A binder for this site has two chemical jobs: to cover the nonpolar side chains of exposed strands, and to accommodate the charged, mostly acidic residues around them. The target is a DUF4265 domain-containing protein from Flavobacterium, and the design is a 92-residue minibinder. All structures here are predicted, and every verdict on binding is computed from them, not measured.

Target sequence: MIATDDIFYAEYDETEERFMHRKTIQNSGNSIVQVAILEKGFDKEIIREKLKAINCLSEGLNETFFAVEIAKDVDYSLVRSLLNEYESQDIIEFAEPCLSEKHRADLLKN

Starting binder: NKVLILKIKGIEVFLLPYKDGKITVEKLPSNITISDLFDIIEALVEVFGDKVDLDNVVDVFSEPFSYMSRSFLRRILRRLVRKVKRRIKRRQ

Computed backbone of the complex, before any changes:
């Protein structure tokens, strides 16, 4: 039973599993984004499905939070634009605890 | 000198006196969501107004949200307080 939840859990328990997971993601060129739903009653699946349409799978902890793994071959500017749209409406906040150099470069292309 | 308990939709929030006659959050349950946090903040602002000090509570809120960095949680809290104050203003 190795699922996104197991990986996410190890990261917050400050174990070697947390460090090993984060390092592996950085080396692969993949990134992690965390999304918090702030709007009461908003269905997080609306955003998760839009992310899935641009090839980003996500895993939810609860009704108001999910984490997204952004694969190296995804153009991060598309992800950031989508998330910025919801953030501007006060629907979400998001964090980029692990943003690869490739995905940082995507943002510089404007 | 009493510990106050505020109960919001089955969630118990423990409050204490704080500096300059203000009240702060002492303790939260470990299993709350961000939606619960919104409800807690709304109740605190409605009941206590300016007497509740939300600026110094990041440590209390960080335990139920240990999967987030403190800086991320601080941004969430700041935005929730704004949303709550806006909602309360519209109802008045």
């Amino acid at each position: 039973m190795i699922a996104t939840d197991d990986i996410f859990y190890a990261e917050y328990d400050e174990t070697e599993e947390r460090f090993m997971h984060r390092k592996t993601i950085q080396n692969s060129g993949n990134s992690i984004v965390q999304v918090a739903i702030l709007e009461k009653g908003f269905d997080k699946e609306i955003i998760r499905e839009k992310l899935k349409a641009i090839n980003c799978l996500s895993e939810g902890l609860n009704e108001t939070f999910f984490a997204v793994e952004i694969a190296k071959d995804v153009d991060y500017s598309l992800v950031r634009s989508l998330l910025n749209e919801y953030e501007s409406q006060d629907i979400i906040e998001f964090a980029e605890p692990c943003l690869s150099e490739k995905h940082r470069a995507d943002l510089l292309k404007n | 000198n009493k510990v106050l308990i505020l109960k919001i939709k089955g969630i118990e929030v423990f409050l204490l006196p704080y500096k300059d006659g203000k009240i702060t959050v002492e303790k939260l349950p470990s299993n709350i969501t961000i939606s619960d946090l919104f409800d807690i903040i709304e109740a605190l602002v409605e009941v206590f107004g300016d007497k509740v000090d939300l600026d110094n509570v990041v440590d209390v809120f960080s335990e139920p949200f240990s999967y987030m960095s403190r800086s991320f949680l601080r941004r969430i809290l700041r935005r929730l307080v704004r949303k709550v104050k806006r909602r309360i203003k519209r109802r008045q």

At the start, the binder meets the target through helix 1, helix 3 and nearby loops. Each round mutates the best design so far, and mutations carry forward only if predicted binding improves.

Q: What does T24R do in the binder's third strand?

A: Predicted binding is weaker, so threonine stays. Neither side chain keeps contact with the target, but the binder shifts: its F38 reaches target L38, its E42 pairs with target K40, and its K83 leaves target L38. The long, charged arginine presumably acts indirectly.

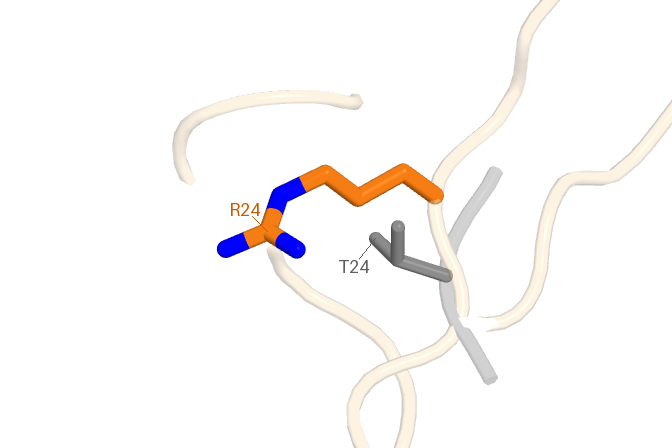
T24R, with the old side chain gray and the new one orange; target residues, blue in close-ups, are too distant to appear. Each close-up shows one of several predicted models, with close polar atoms joined by dashes; some don't hold up in repeat predictions, and the text doesn't count them.

Q: How does V81I, in helix 3, fare?

A: Predicted binding is essentially unchanged, and the mutation is dropped. Isoleucine adds one carbon and, like valine, has no lasting target partner. The binder repositions, and its R79 stops packing against target D90 at no evident cost.

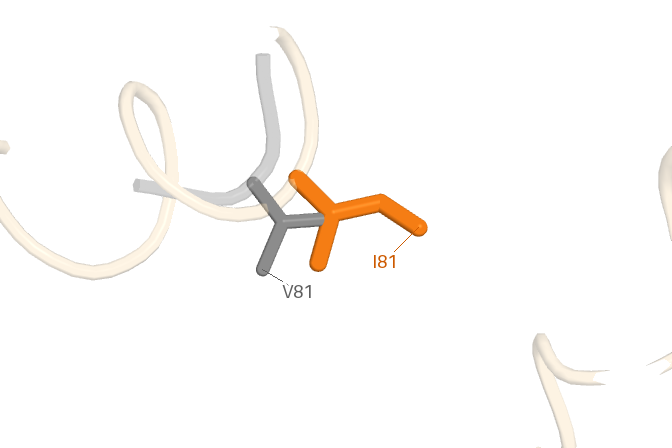
V81I, with no target residue in range.

Q: What follows from I23V+S71G, in strand 3 and helix 3?

A: The design is about as likely to bind, by the model, so neither is kept. Both side chains shrink, and neither position engages the target before or after. A new salt bridge between binder R82 and target D90 brings no net gain.

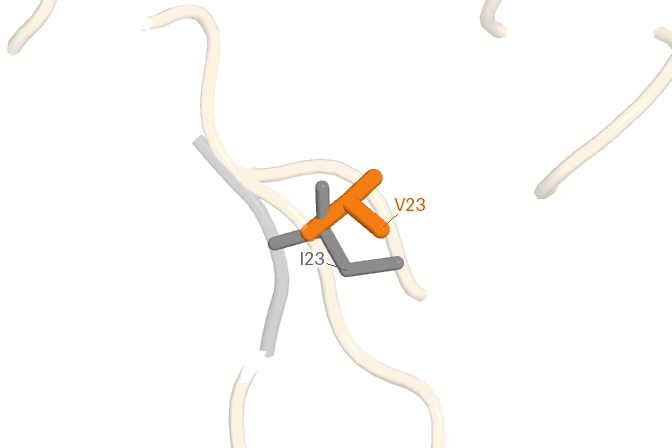
I23V, with no target residue nearby.

Q: What happens with L44I, in helix 1?

A: Predicted binding is stronger, making this the best design so far. Neither isomer holds a target contact. The binder settles differently, with its K9 no longer near the like charge of target K40 and its R79 no longer packed against target D90. Moving the side chain's branch may adjust helix packing and so ease repulsion.

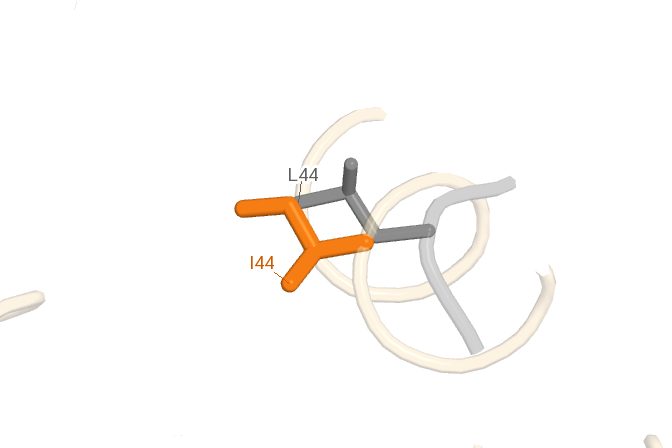
L44I, with the target too far away to draw.

Q: And I23V+F48Q, in strand 3 and helix 1?

A: Predicted binding is improved, and both carry forward. One mutation trims a nonpolar side chain, and the other trades an aromatic ring for a polar amide. Neither site has a steady target partner in either form, so contacts do not explain the gain.

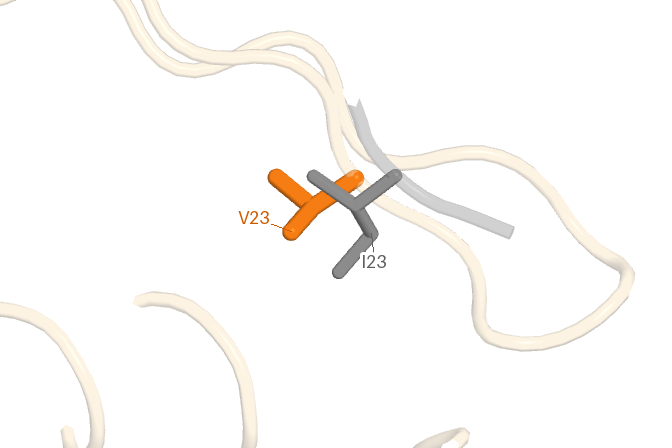
I23V, shown without target neighbours.

Q: What comes of F14I+K27N, in strand 2 and a loop?

A: This design is more likely to bind, by the model, and becomes the best design so far. A ring and a positive charge go, with no target contacts made or broken. An effect on the binder's own fold is possible, but neither mutation can be credited alone.

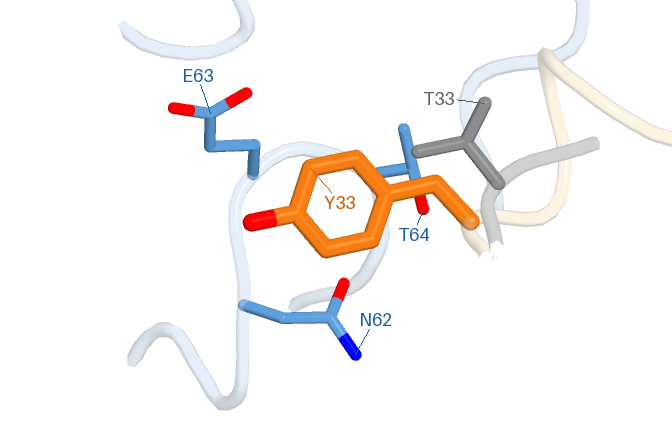
F14I and K27N, with no target residue close enough to show.

Q: How does the design respond to T33Y+D39Q, just before and within helix 1?

A: Predicted binding is far weaker, and the pair is discarded. Tyrosine lies against the same target loop residues as threonine, N62, E63 and T64, but neutral glutamine loses aspartate's salt bridge to target K40. The binder moves, and despite some new contacts, its F38 leaves target K40, its I76 leaves target A36, and its Y67 loses a backbone hydrogen bond to target Q34. Added bulk, lost charge or both could be responsible.

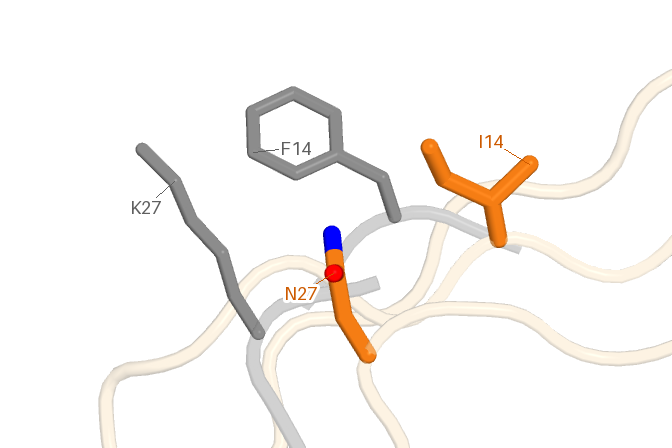
T33Y beside target N62, E63 and T64, with the old binder overlaid on the new pose.

Q: What about T33I+R86A, in that same binder loop and helix 3?

A: Predicted binding is reduced, so both are rejected. Threonine touches target N62, E63 and T64, whereas isoleucine retains only N62, and alanine cannot replace arginine's salt bridge to target D90. Binder R79 also loses a hydrogen bond to the backbone of target E87, and binder K83 leaves target L38. Both mutations remove polar groups facing polar surface, which may explain the cost.

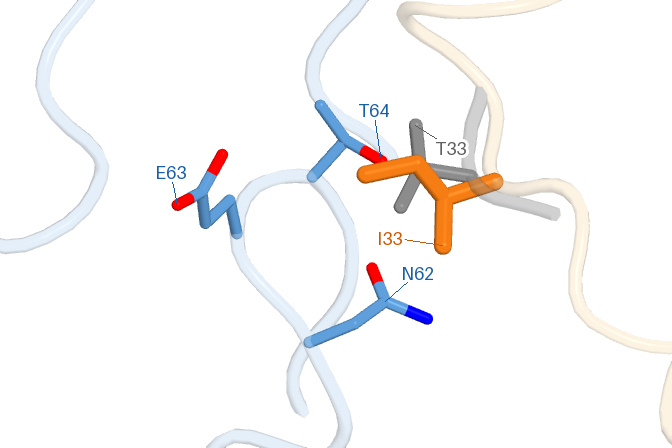
T33I next to target N62, E63 and T64.

Q: What is the effect of K83L, in helix 3?

A: Predicted binding holds level, and lysine stays. It rests against target L38 and D90, pairs with E39 and hydrogen-bonds to the D90 backbone. Leucine keeps only the packing against D90. The lost polar bonds may be worth little because water competes for them.

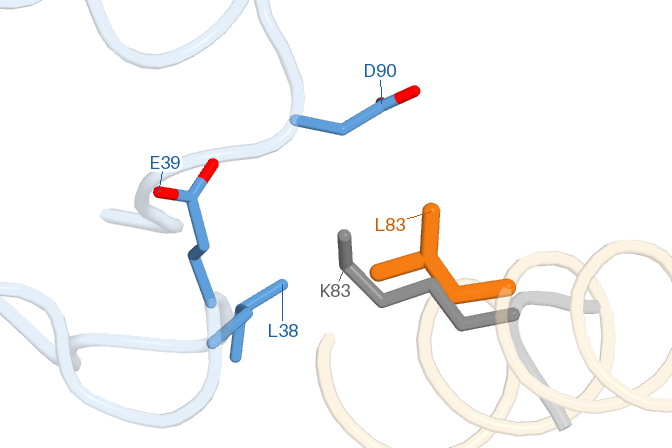
K83L with target L38, E39 and D90.

Q: Where does F38Y+S71A, in helices 1 and 3, lead?

A: The model finds binding about equally likely, and neither is adopted. Either ring lies against target K40, so tyrosine's hydroxyl appears tolerated without adding a bond. Binder position 71 has no steady partner as serine or alanine.

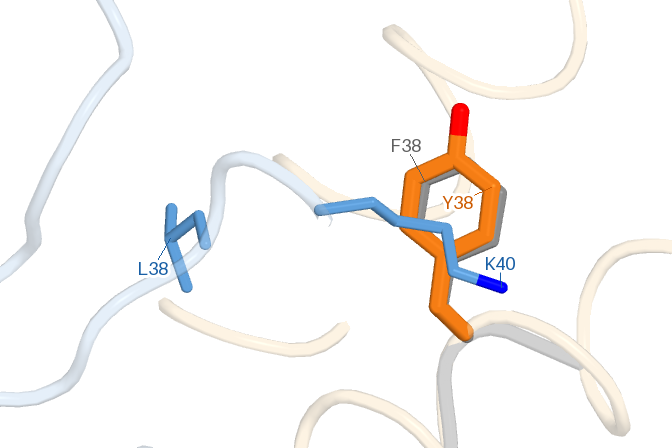
F38Y near target L38 and K40.

Q: What does K9M+F72Q do, in a loop and helix 3?

A: The design is less likely to bind, by the model, and is set aside. Binder K9 only grazes target E63, and methionine holds no contact. Binder F72 spreads across target Q34, E93, F94 and A95, while glutamine touches A95 and hydrogen-bonds to E93. Binder R75 and R79 gain packing but give up some polar bonds. Losing the ring's broad cover of the strands is the likelier cause, though it is not tested alone.

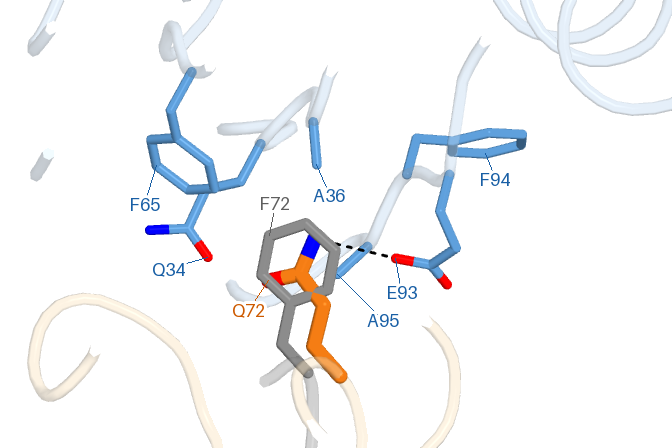
F72Q among target Q34, A36, F65, E93, F94 and A95.

Q: How does F72E+R79K, both in helix 3, turn out?

A: Predicted binding is greatly reduced, and neither is retained. Of the ring's four target partners, glutamate keeps only A95, and it brings negative charge to an acidic region. Lysine preserves arginine's salt bridges to target E87 and E93, but loses the one to D90, the packing against E93 and the hydrogen bond to the E87 backbone. Its single amine probably cannot span as many partners as arginine's broad tip.

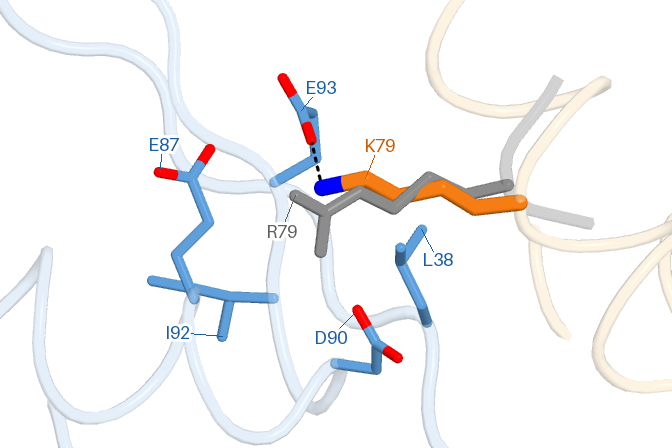
R79K with target L38, E87, D90, I92 and E93.

Q: What results from D39Y+R79H, in helices 1 and 3?

A: Weaker predicted binding rules this pair out. Tyrosine forfeits the salt bridge to target K40. Histidine still packs against target L38 and hydrogen-bonds to D90 and E93, but, being shorter and mostly neutral, makes none of arginine's salt bridges. Binder R87 also comes near the like charge of target K40. Poorer charge matching is a plausible reason.

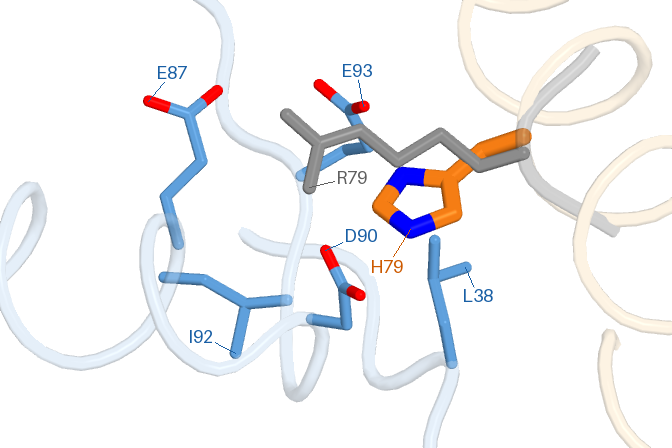
R79H facing target L38, E87, D90, I92 and E93.

Q: What happens with S69Y, in the loop before helix 3?

A: The design is much less likely to bind, by the model, so serine remains. Serine only brushes target E14, while tyrosine reaches target P97. Binder Y67 gains a hydrogen bond to target N62, but binder I76 and K83 both lose their packing against target L38. The large ring may disturb how helix 3 sits.

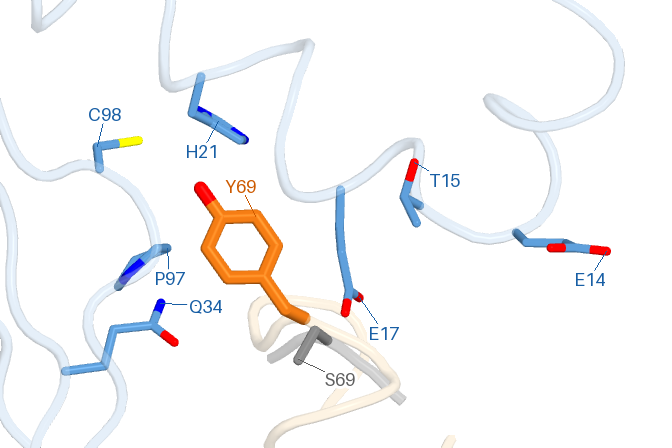
S69Y amid target residues including E14, E17, Q34 and P97.

Q: And F38Y+R87K, in helices 1 and 3?

A: Predicted binding is about the same, and the best design so far stands. Tyrosine again takes over phenylalanine's contact with target K40. Binder R87 hardly reaches that lysine and K87 has no steady contact, so little seems to be at stake.

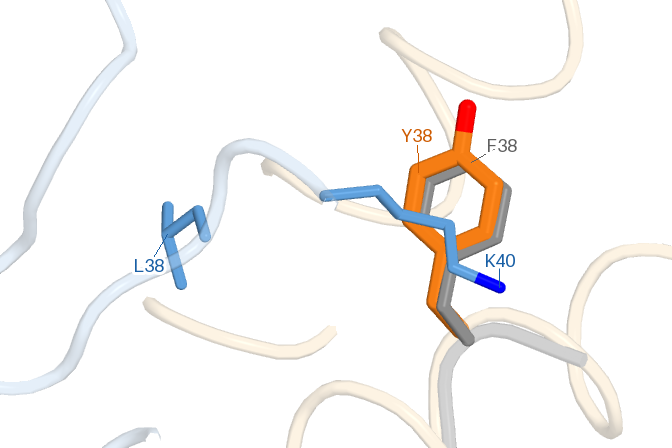
F38Y alongside target L38 and K40.

Q: What does R70K+S71A do in helix 3?

A: It leaves predicted binding unchanged and is not carried forward. Binder position 70 stays positive and without a partner. Unlike serine, A71 here touches target E17, as do binder S69 and F72, while binder R75 bonds to the backbone of target E16. These extra contacts bring no apparent advantage.

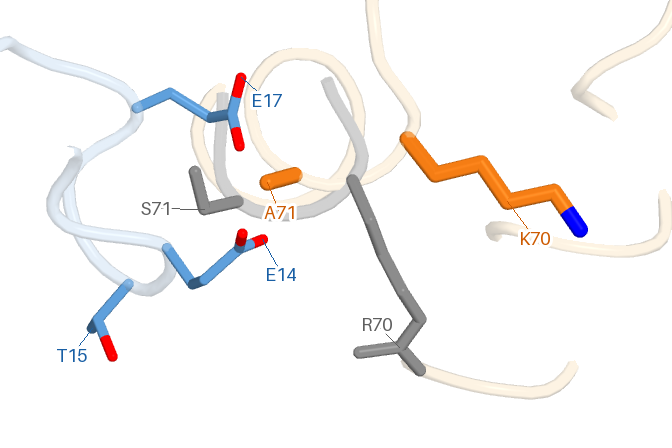
S71A and R70K with target E14, T15 and E17.

Q: How does R75E+K83R, also in helix 3, fare?

A: Predicted binding is weaker, and both are dropped. Binder R75 pairs with target E93 and hydrogen-bonds to the F94 backbone; glutamate loses both bonds and puts like charges together. Binder R83 forms a salt bridge to target D90 but gives up lysine's contacts with target L38 and E39. Since K83L is tolerated, the charge reversal is the likelier cause.

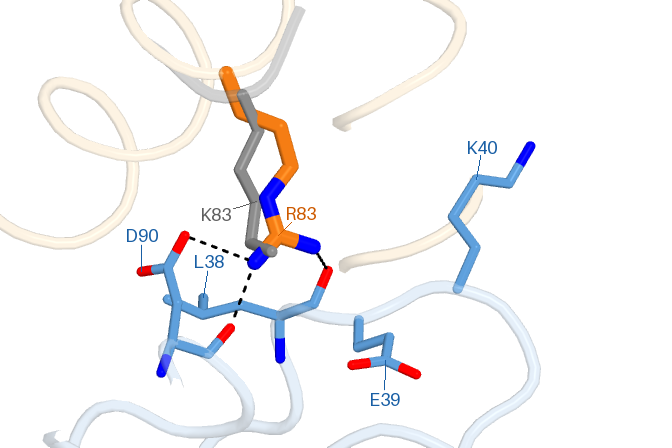
K83R near target L38, E39, K40 and D90.

The best design overall carries F14I+I23V+K27N+L44I+F48Q. Its predicted binding is far stronger than at the start, and its interface is modelled with confidence.

Final binder: NKVLILKIKGIEVILLPYKDGKVTVENLPSNITISDLFDIIEAIVEVQGDKVDLDNVVDVFSEPFSYMSRSFLRRILRRLVRKVKRRIKRRQ

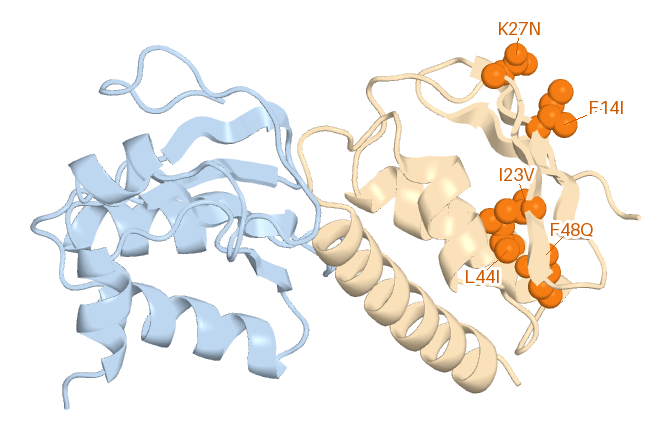
The final complex, with the target pale blue, the binder pale orange and side chains that differ from the start as orange spheres.

The predictions favor a nonpolar centre bordered by matching charges. Binder I34, Y67, M68, I76 and L80 cover target A36, L38, L61 and F65, although none is mutated here. An aromatic ring at binder position 72 appears to suit the strand surface around target F94 and A95. Binder arginines 75, 79 and 86 meet the target's acidic E87, D90 and E93, while binder D39 and a ring at position 38, either phenylalanine or tyrosine, meet target K40. Small polar residues appear preferred at binder positions 33 and 69, whereas position 83 also accepts leucine. Most of these preferences are inferred from paired mutations.

The predictions argue against a bulky ring at binder position 69, a polar replacement at 72, an acid at 75, and giving up the salt bridges at 39 and 79. Every retained mutation lies at a position with no steady target contact, so they favor preserving the interface side chains while adjusting the scaffold that holds them.